A minibinder against the periplasmic protein LptC

The target was the LPS export ABC transporter periplasmic protein LptC from Spirochaetales, part of the machinery that carries lipopolysaccharide toward the outer membrane. The structures and binding outcomes described here were all computed, not measured, and whether any of these designs really binds is unknown.

Target sequence: MSKKLLGMVLASLFFVACSLSPEQAALVRSVELPDLVLTNATYVLDRGEDTPLTVVAGQIALYDQSHTGVVSDLTFSQKDAQGTLVLQGSADAATVDLQSYDAQLQGAVSVEKIDQNFLIEAEHLRWLHDSEMLVSEEQTEVTVTYEGNKRVRGIGLRADLATSIVTFEQVLEGVVLL

Starting binder sequence: MSSRSRVRFTLEFEDDGTPVNITIEVDQPLSPREERKLARFLRQQAERRRGSPAKPSVEYEEE

Predicted structure:
Amino acid sequence: MSKKLLGMVLASLFFVACSLSPEQAALVRSVELPDLVLTNATYVLDRGEDTPLTVVAGQIALYDQSHTGVVSDLTFSQKDAQGTLVLQGSADAATVDLQSYDAQLQGAVSVEKIDQNFLIEAEHLRWLHDSEMLVSEEQTEVTVTYEGNKRVRGIGLRADLATSIVTFEQVLEGVVLL
Amino acid sequence: MSSRSRVRFTLEFEDDGTPVNITIEVDQPLSPREERKLARFLRQQAERRRGSPAKPSVEYEEE
């Protein structure tokens, strides 16, 4: 139950779709405009003995018709119940499905599990709320740095943030023992 | 840095008996229409999580 609140906070992170074609721009202007735009926003979710999650964004745009949040220039962090920082990250943009709480992070994505000493970096990552997984698209190269200096680059990332198990479908480069 | 207005909007509710607090702060005051829109979005978020919605509160802070 409480882990769904973490996913809901990520689901409340909203992404800016930076490029619109002329047709998409006309559609947005005429059919779907954001219902609310928040500038320089700080969002904090606190669930008592659960972990507060903080998101700082340059902009959050909320769309009721599409059930979508679009967030620009975001950083996020989460503390444990003792107030110790255990998770932090950043992205240029994030698009959140407000019904499923899945999210797509886009642009210079960085996710660090501080308590487990690993860092995930990619141009794009998806957050799967129900499974609490970060996954990559099949062609997106992802770099994982662990223990501060050990680096693996690959595709097909799956990172379970609850268990801290990180896997790749294929390793492309890295510190891998024979 | 001179003073600036920040708006703090807080939603409090319970999720299976656990108190939950959502706070949003922005750089400038929201219009009353924008405040109502924000409240609707937060209530919809709480309803989708099946919590018991609480009445939102809005506080204006100048720093």
């Amino acid at each position: 139950m409480s882990k769904k609140l973490l996913g809901m906070v990520l689901a409340s992170l909203f992404f800016v779709a930076c490029s619109l074609s002329p047709e998409q721009a006309a559609l947005v202007r005429s059919v779907e405009l954001p219902d609310l735009v928040l500038t320089n926003a700080t969002y904090v979710l606190d669930r008592g003995e659960d972990t507060p999650l903080t998101v700082v964004a340059g902009q959050i745009a909320l769309y009721d018709q599409s059930h979508t949040g679009v967030v620009s220039d975001l950083t996020f962090s989460q503390k444990d119940a003792q107030g110790t920082l255990v998770l932090q990250g950043s992205a240029d943009a994030a698009t959140v499905d407000l019904q499923s709480y899945d999210a797509q992070l886009q642009g210079a994505v960085s996710v660090e599990k501080i308590d487990q000493n690993f860092l995930i970096e990619a141009e794009h990552l998806r957050w799967l709320h129900d499974s609490e997984m970060l996954v990559s698209e099949e062609q997106t190269e992802v770099t994982v740095t662990y223990e501060g200096n050990k680096r693996v680059r690959g595709i097909g990332l799956r990172a379970d943030l609850a268990t801290s198990i990180v896997t790749f479908e294929q390793v492309l480069e890295g510190v891998v023992l024979l | 840095m001179s003073s600036r207005s920040r708006v703090r909007f807080t939603l409090e509710f319970e999720d299976d008996g656990t108190p939950v607090n959502i706070t949003i702060e922005v750089d400038q005051p929201l219009s009353p229409r924008e405040e109502r829109k924000l409240a609707r979005f937060l209530r919809q978020q709480a309803e989708r999580r099946r919590g018991s919605p609480a009445k939102p509160s809005v506080e204006y802070e100048e720093e």

The starting binder, 63 residues long, laid its second strand along a target strand. Binder N21, T23 and E25 paired through their backbones with target D46, V44 and T42, while I22, I24 and V26 turned hydrophobic side chains toward target Y43, L45, L38 and A41. The loop after this strand held target T39 and N40 through D27. The first helix crossed target D35, L36 and L62 with E34, K37, L38 and F41, and Q45 bonded to target Y43. At the far edge, D15 formed a salt bridge with target R47. This was the first parent sequence.

The first candidate carried the mutations R4→E and K37→R. Relative to the parent sequence, the pair was predicted to disfavor complex formation strongly, so the parent was kept. K37 had used its side chain to hydrogen-bond to the backbone of target D35, whereas R4 had no steady contact. The variant could not be placed reliably on the target, so its own contacts are unknown. Arginine keeps lysine's charge but is larger, which may have mattered at 37; R4→E, a charge reversal, is an equally open explanation.

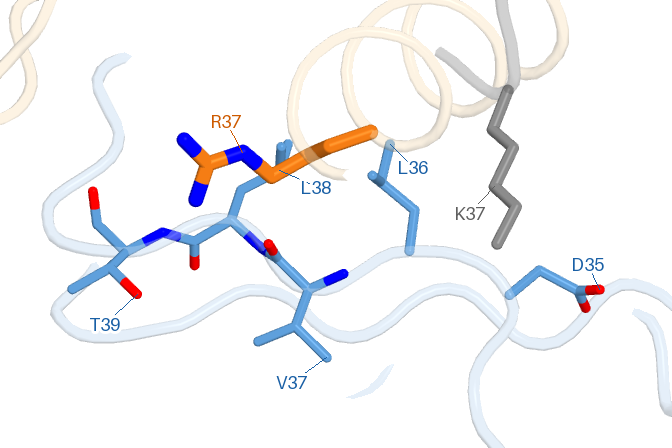
K37→R in the binder, with the variant laid onto the earlier design's pose (old side chain gray, new one orange), beside target residues D35, L36, V37, L38 and T39 in blue. The close-ups each come from a single predicted structure, whose polar contacts are dashed; the text goes by what most predictions agree on, which may be fewer bonds.

The next candidate combined D16→E and R48→L. The computed effect was to push binding nowhere in particular, and the parent sequence stayed in place. D16 touched nothing steadily before or after. R48 had only grazed target L98, Q99 and Y101, and L48 settled against Q99 instead. Binder R49 gained packing on target Y101, while V20 lost its contact with R47. These small exchanges may simply have offset one another.

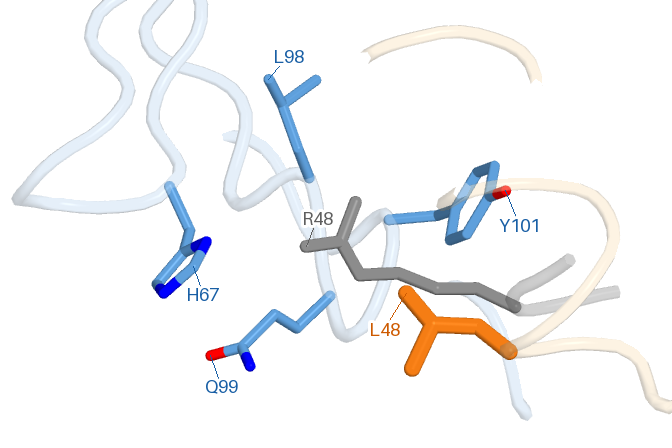
R48→L in the binder, near target residues H67, L98, Q99 and Y101.

D15→Q and N21→H were then tried together. In this variant, recognition of the target was predicted to be about equal to that of the parent sequence, which was retained. D15 had packed on target R47 and formed a salt bridge with it; neutral Q15 only brushed that residue. H21 preserved the backbone pairing with target D46. The D15 salt bridge may therefore have contributed little.

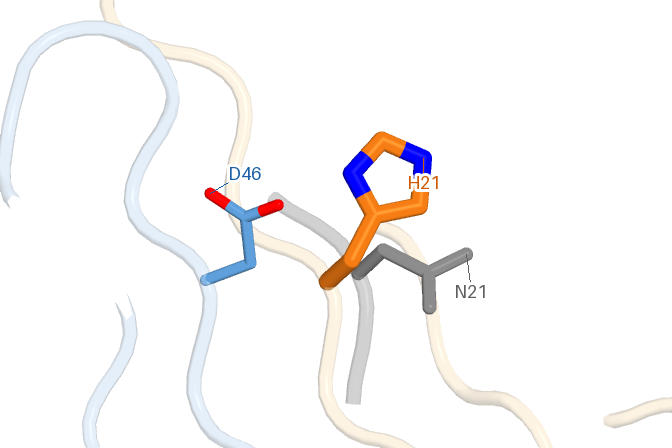
N21→H in the binder, beside target residue D46.

Another candidate changed V20→Q and E25→Q. Relative to the parent sequence, these mutations were predicted to disfavor complex formation, and they were not carried forward. V20 had packed on target R47, and E25 had paired through its backbone with target T42. No trustworthy arrangement of the variant emerged, so the contacts do not explain the loss, nor do they show which mutation caused it.

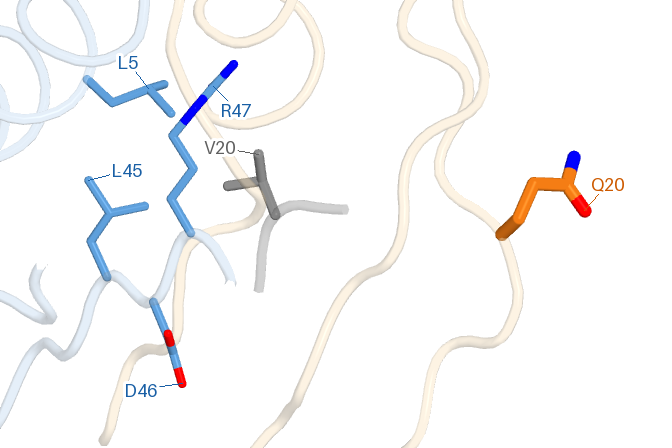
V20→Q in the binder, with the variant laid onto the earlier design's pose, near target residues L5, L45, D46 and R47.

The following candidate held E34→Y and K37→H. The prediction was that binding moved sharply downward, and the parent sequence remained. E34 had packed on target L36, and K37 had bonded to the backbone of D35. The modelled complex was too uncertain to show what replaced these contacts. Histidine is shorter than lysine and mostly uncharged, so it may not have replaced K37's bond, but the bulky Y34 could equally be responsible.

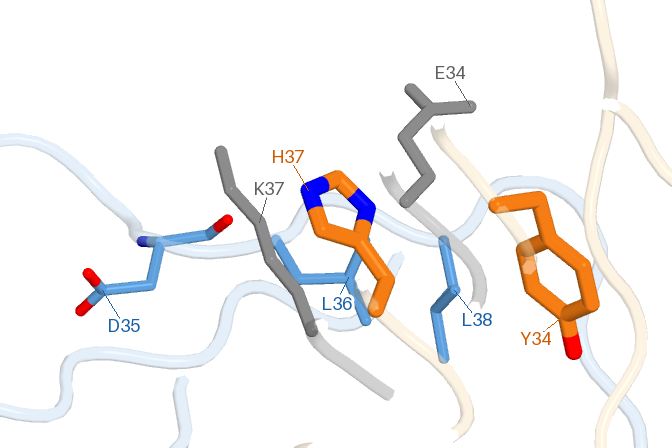
E34→Y and K37→H in the binder, with the variant laid onto the earlier design's pose, near target residues D35, L36 and L38.

I22→V, T23→N and R50→W came next. In this variant, recognition was predicted to be about the same as in the parent sequence, which was kept. V22 still packed on target Y43 and L45, and N23 still paired through its backbone with V44. W50 gained packing on target R47 and R4 a hydrogen bond to the backbone of N40, while D15 lost its salt bridge with R47 and R49 no longer crowded that residue with like charge. Valine is hydrophobic like isoleucine, which may be why position 22 kept its contacts.

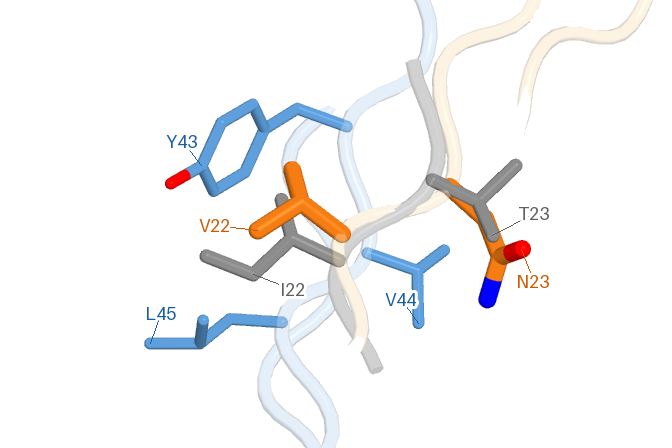
I22→V and T23→N in the binder, beside target residues Y43, V44 and L45.

In another candidate the mutations were N21→F and I22→S. Relative to the parent sequence, they were predicted to disfavor complex formation, and the parent stood. N21 had paired with target D46 through its backbone, and I22 had packed on Y43 and L45. The variant's position on the target could not be settled. Small, polar serine offers little to a hydrophobic contact, a plausible reason for the loss, though N21→F was present too.

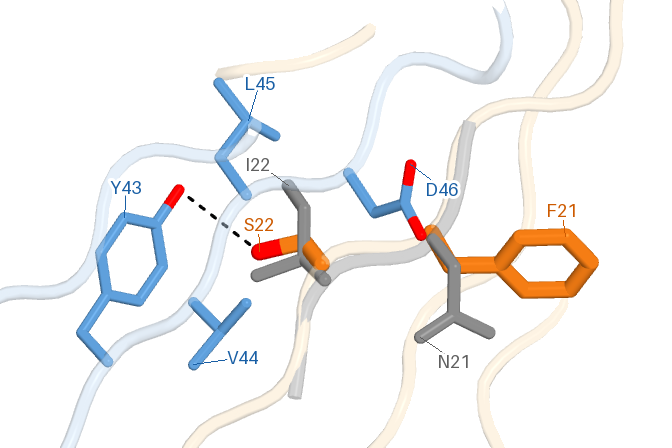
N21→F and I22→S in the binder, near target residues Y43, V44, L45 and D46.

The next candidate joined I22→R, R48→K and R49→N. Its predicted effect was to push binding downward, leaving the parent sequence unchanged. I22 had packed on target Y43 and L45, R48 had made slight contacts with L98, Q99 and Y101, and R49 had stood near the like-charged R47. What the new side chains did is unclear, because the model did not commit to a binding arrangement. A charged arginine in place of hydrophobic I22 may have been costly, but three mutations were mixed here.

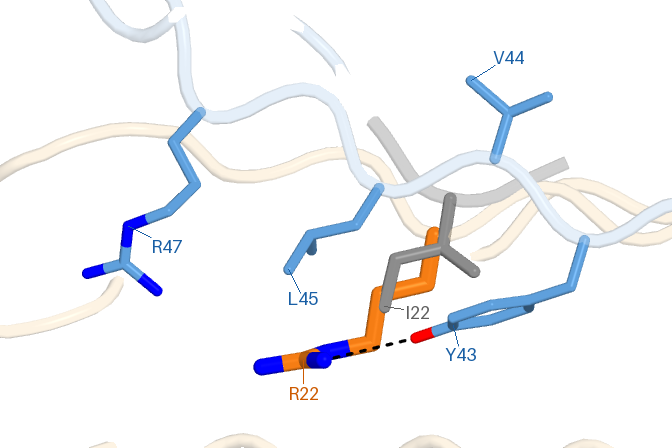
I22→R in the binder, near target residues Y43, V44, L45 and R47.

N21→S and F41→H were introduced together in the candidate that followed. In this variant, recognition of the target was predicted to improve, and it became the new parent sequence. S21 kept the backbone pairing with target D46. F41 had packed on D35, L62, Y63 and D64; H41 kept L62 and hydrogen-bonded to D64. Binder R40 also gained a salt bridge with D64, and Q28 a bond to the backbone of T39. Polar histidine may suit the acidic D64 better than phenylalanine, although the two mutations were not separated.

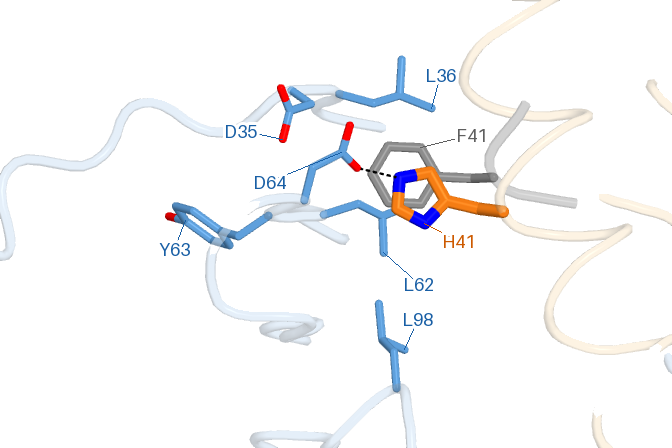
F41→H in the binder, among target residues D35, L36, L62, Y63, D64 and L98.

From this new parent, a candidate took E25→Y and R48→Y. The pair was predicted to disfavor complex formation and was set aside. Y25 kept the backbone pairing with target T42 and added packing on T42 and V44. R48, which in this parent bonded to the backbone of Q99, packed on Y101 and formed a salt bridge with D130, gave way to a tyrosine that packed only on Q99. Q45 and R49 gained contacts with Y101, but bonds from R6, D27 and Q28 to target N40, T39 and V37 disappeared. Losing the charge partner of D130 may have contributed; R48→L had been tried when that bridge was absent.

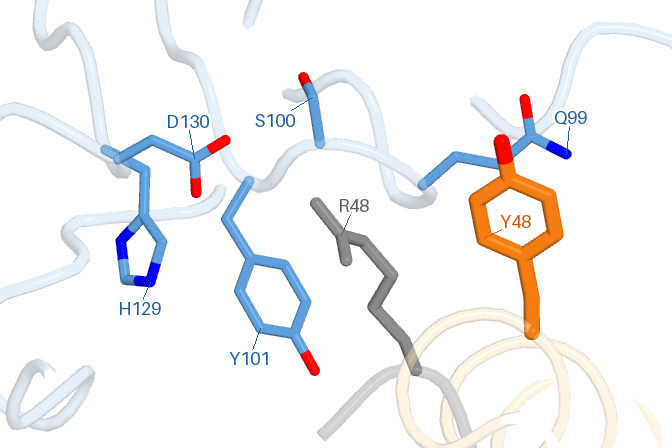
R48→Y in the binder, near target residues Q99, S100, Y101, H129 and D130.

V20→E, I24→V and E25→T made up the next candidate. Binding was predicted to move upward, and this became the parent sequence. E20 still packed on target R47, V24 kept light contact with T42 and Y43, and T25 kept its backbone pairing with T42. L42 gained packing on Y43 and R49 on L45, while R6 lost its bond to N40 and D15 its salt bridge with R47. An acidic residue beside R47 is a reasonable partner on charge grounds, but the gain belongs to the three mutations jointly.

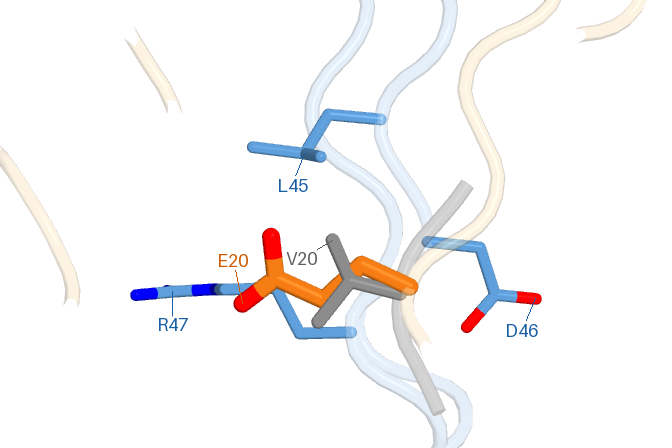
V20→E in the binder, beside target residues L45, D46 and R47.

The candidate after that paired D27→W with K37→H. In this variant, recognition was predicted to be far poorer than in the parent sequence, which was retained. D27 had paired through its backbone with target T39 and had bonded to and packed on N40; K37 had bonded to the backbone of D35. No dependable pose showed what followed. Tryptophan lacks the acidic group that D27 offered N40, a possible cause, but K37→H may have done as much harm.

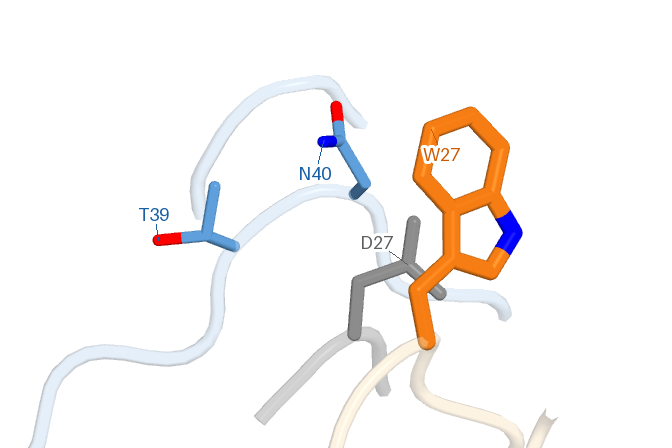
D27→W in the binder, near target residues T39 and N40.

Q44→P and R49→A were then combined. Relative to the parent sequence, they were predicted to disfavor complex formation, and they were dropped. P44 grazed target Y101 much as Q44 had. R49 had packed on L45 despite standing near like-charged R47, while A49 made no steady contact. The whole binder shifted, and H41 gained packing on D64. Proline tends to disrupt helices, which may have contributed to the shift.

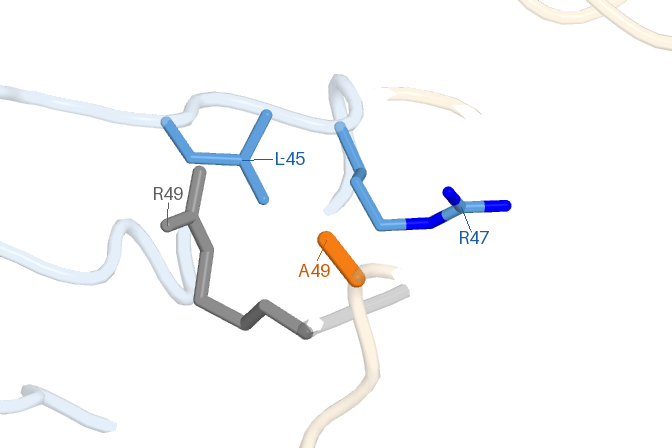
R49→A in the binder, with the old binder laid onto the new pose, near target residues L45 and R47.

A further candidate contained T23→F, T25→H and Q45→R. The predicted push on binding was strongly downward, so the parent sequence held. T23 and T25 had paired through their backbones with target V44 and T42. Q45 had bonded to Y43 through its side chain and to Y101 through its backbone, while packing on Y101. The new contacts could not be resolved. Loss of Q45's neutral amide is one possible reason, but the two bulky strand replacements are others.

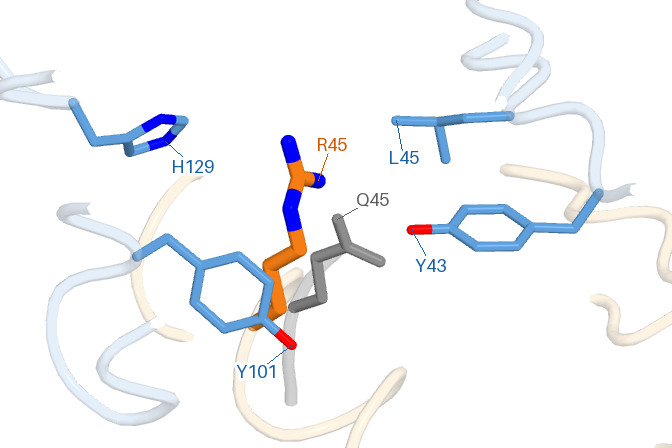
Q45→R in the binder, near target residues Y43, L45, Y101 and H129.

T25→E and Q28→E formed the next pair. In this variant, recognition was predicted to be much poorer than in the parent sequence, which stayed. E25 kept its backbone pairing with target T42. Q28 had bonded to T39 and to the backbones of V37 and T39, and had packed on L38; E28 held none of these steadily. D27's pairing with T39, H41's bond to D64 and R48's salt bridge with D130 also went, outweighing a few new contacts elsewhere. Replacing a neutral amide with a negative charge may explain the loss at 28.

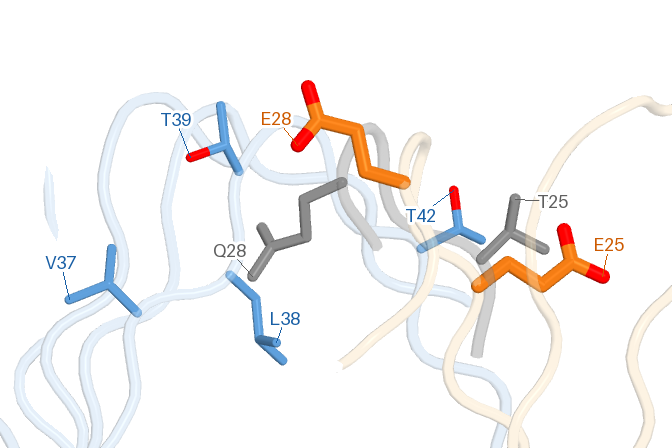
T25→E and Q28→E in the binder, near target residues V37, L38, T39 and T42.

The mutations M1→N, E34→Q and R43→I were tested as a set. Relative to the parent sequence, they were predicted to favor complex formation, and the variant became the new parent. Positions 1 and 43 had no steady target contact before or after, and Q34 packed on target L36 as E34 had. E20 now formed a salt bridge with R47. Glutamine keeps glutamate's approximate size without its charge, which may suit L36, but the gain cannot be assigned to one mutation.

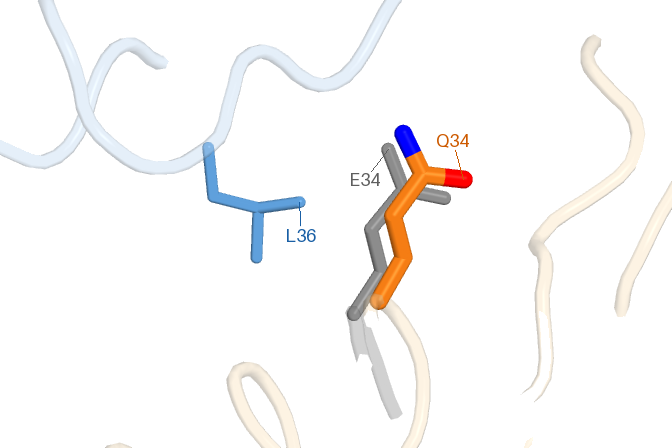
E34→Q in the binder, against target residue L36.

F9→M and Q44→A followed. Binding was predicted to move strongly upward, and this variant became the parent sequence. Position 9 touched nothing on the target in either form, and position 44 only skimmed Y101. Elsewhere, V24 gained packing on target Y43, K37 on L36, and binder L38 on target L38. These modest additions do not explain so large a change.

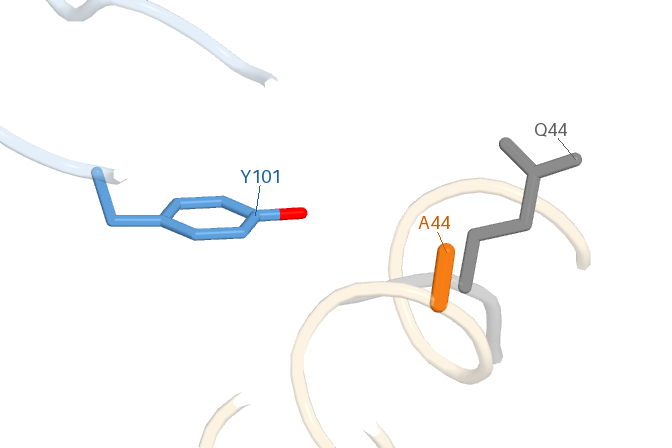
Q44→A in the binder, near target residue Y101.

Another candidate brought D27→E and Q45→L. In this variant, recognition was predicted to be far poorer than in the parent sequence, which was kept. E27 retained the backbone pairing with target T39 and the packing on N40, but lost the side-chain bond to N40. L45 still packed on Y101, yet both of Q45's hydrogen bonds, to Y43 and Y101, were gone. H41 picked up contacts with Y43, while I22 lost its packing there. Leucine's side chain cannot hydrogen-bond, a likely part of the loss, though D27→E was not tested apart.

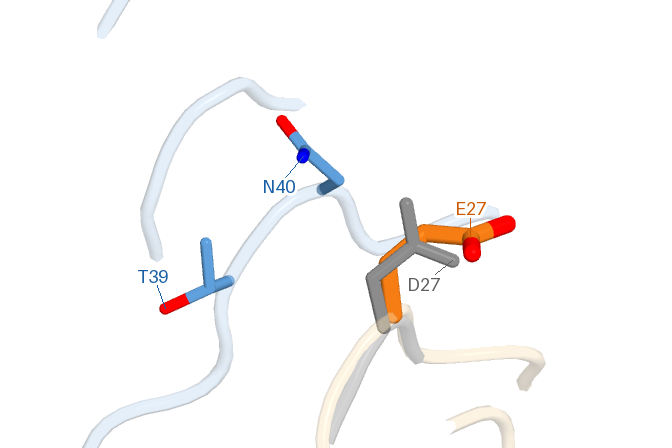
D27→E in the binder, near target residues T39 and N40.

The best design overall was therefore the parent sequence that carried F9→M and Q44→A together with the gains accepted before them. It was predicted to bind far better than the starting design.

Final binder sequence: NSSRSRVRMTLEFEDDGTPESITVTVDQPLSPRQERKLARHLIAQAERRRGSPAKPSVEYEEE

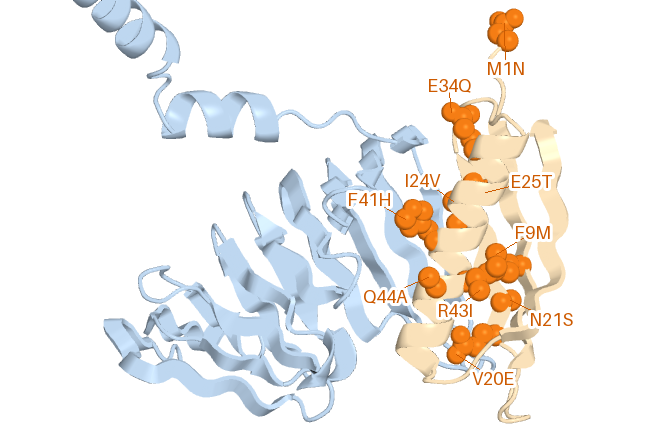
The whole final complex, with the target in pale blue, the binder in pale orange, and the side chains that differ from the start shown as orange spheres.

Taken together, the predictions favor a binder that pairs a strand with target residues T42 to D46 and lays a helix beside it. Positions 21, 23 and 25 work mainly through their backbones, and several side chains were tolerated there. Between them, 22, 24 and 26 face Y43, L45, L38 and A41 and call for hydrophobic side chains; serine and arginine at 22 both appeared in weaker candidates. At 20, glutamate suits target R47.

In the loop, D27 and Q28 hold N40, T39 and V37. Every replacement tried at either position came with a large predicted loss, even the conservative D27→E, though always alongside another mutation.

Along the helix, the predictions favor glutamine at 34 against L36, lysine at 37 near D35 and D64, histidine at 41 near L62 and D64, leucine at 42 against Y43, glutamine at 45 for Y43 and Y101, and arginine at 48 for Y101 and D130. Arginine at 49 can pack on L45 despite its proximity to R47. The choices to avoid are polar or charged residues at 22, acid at 28, substitutes for K37 or Q45, and proline within the helix. Because mutations were tested in groups, these remain cautions rather than isolated effects.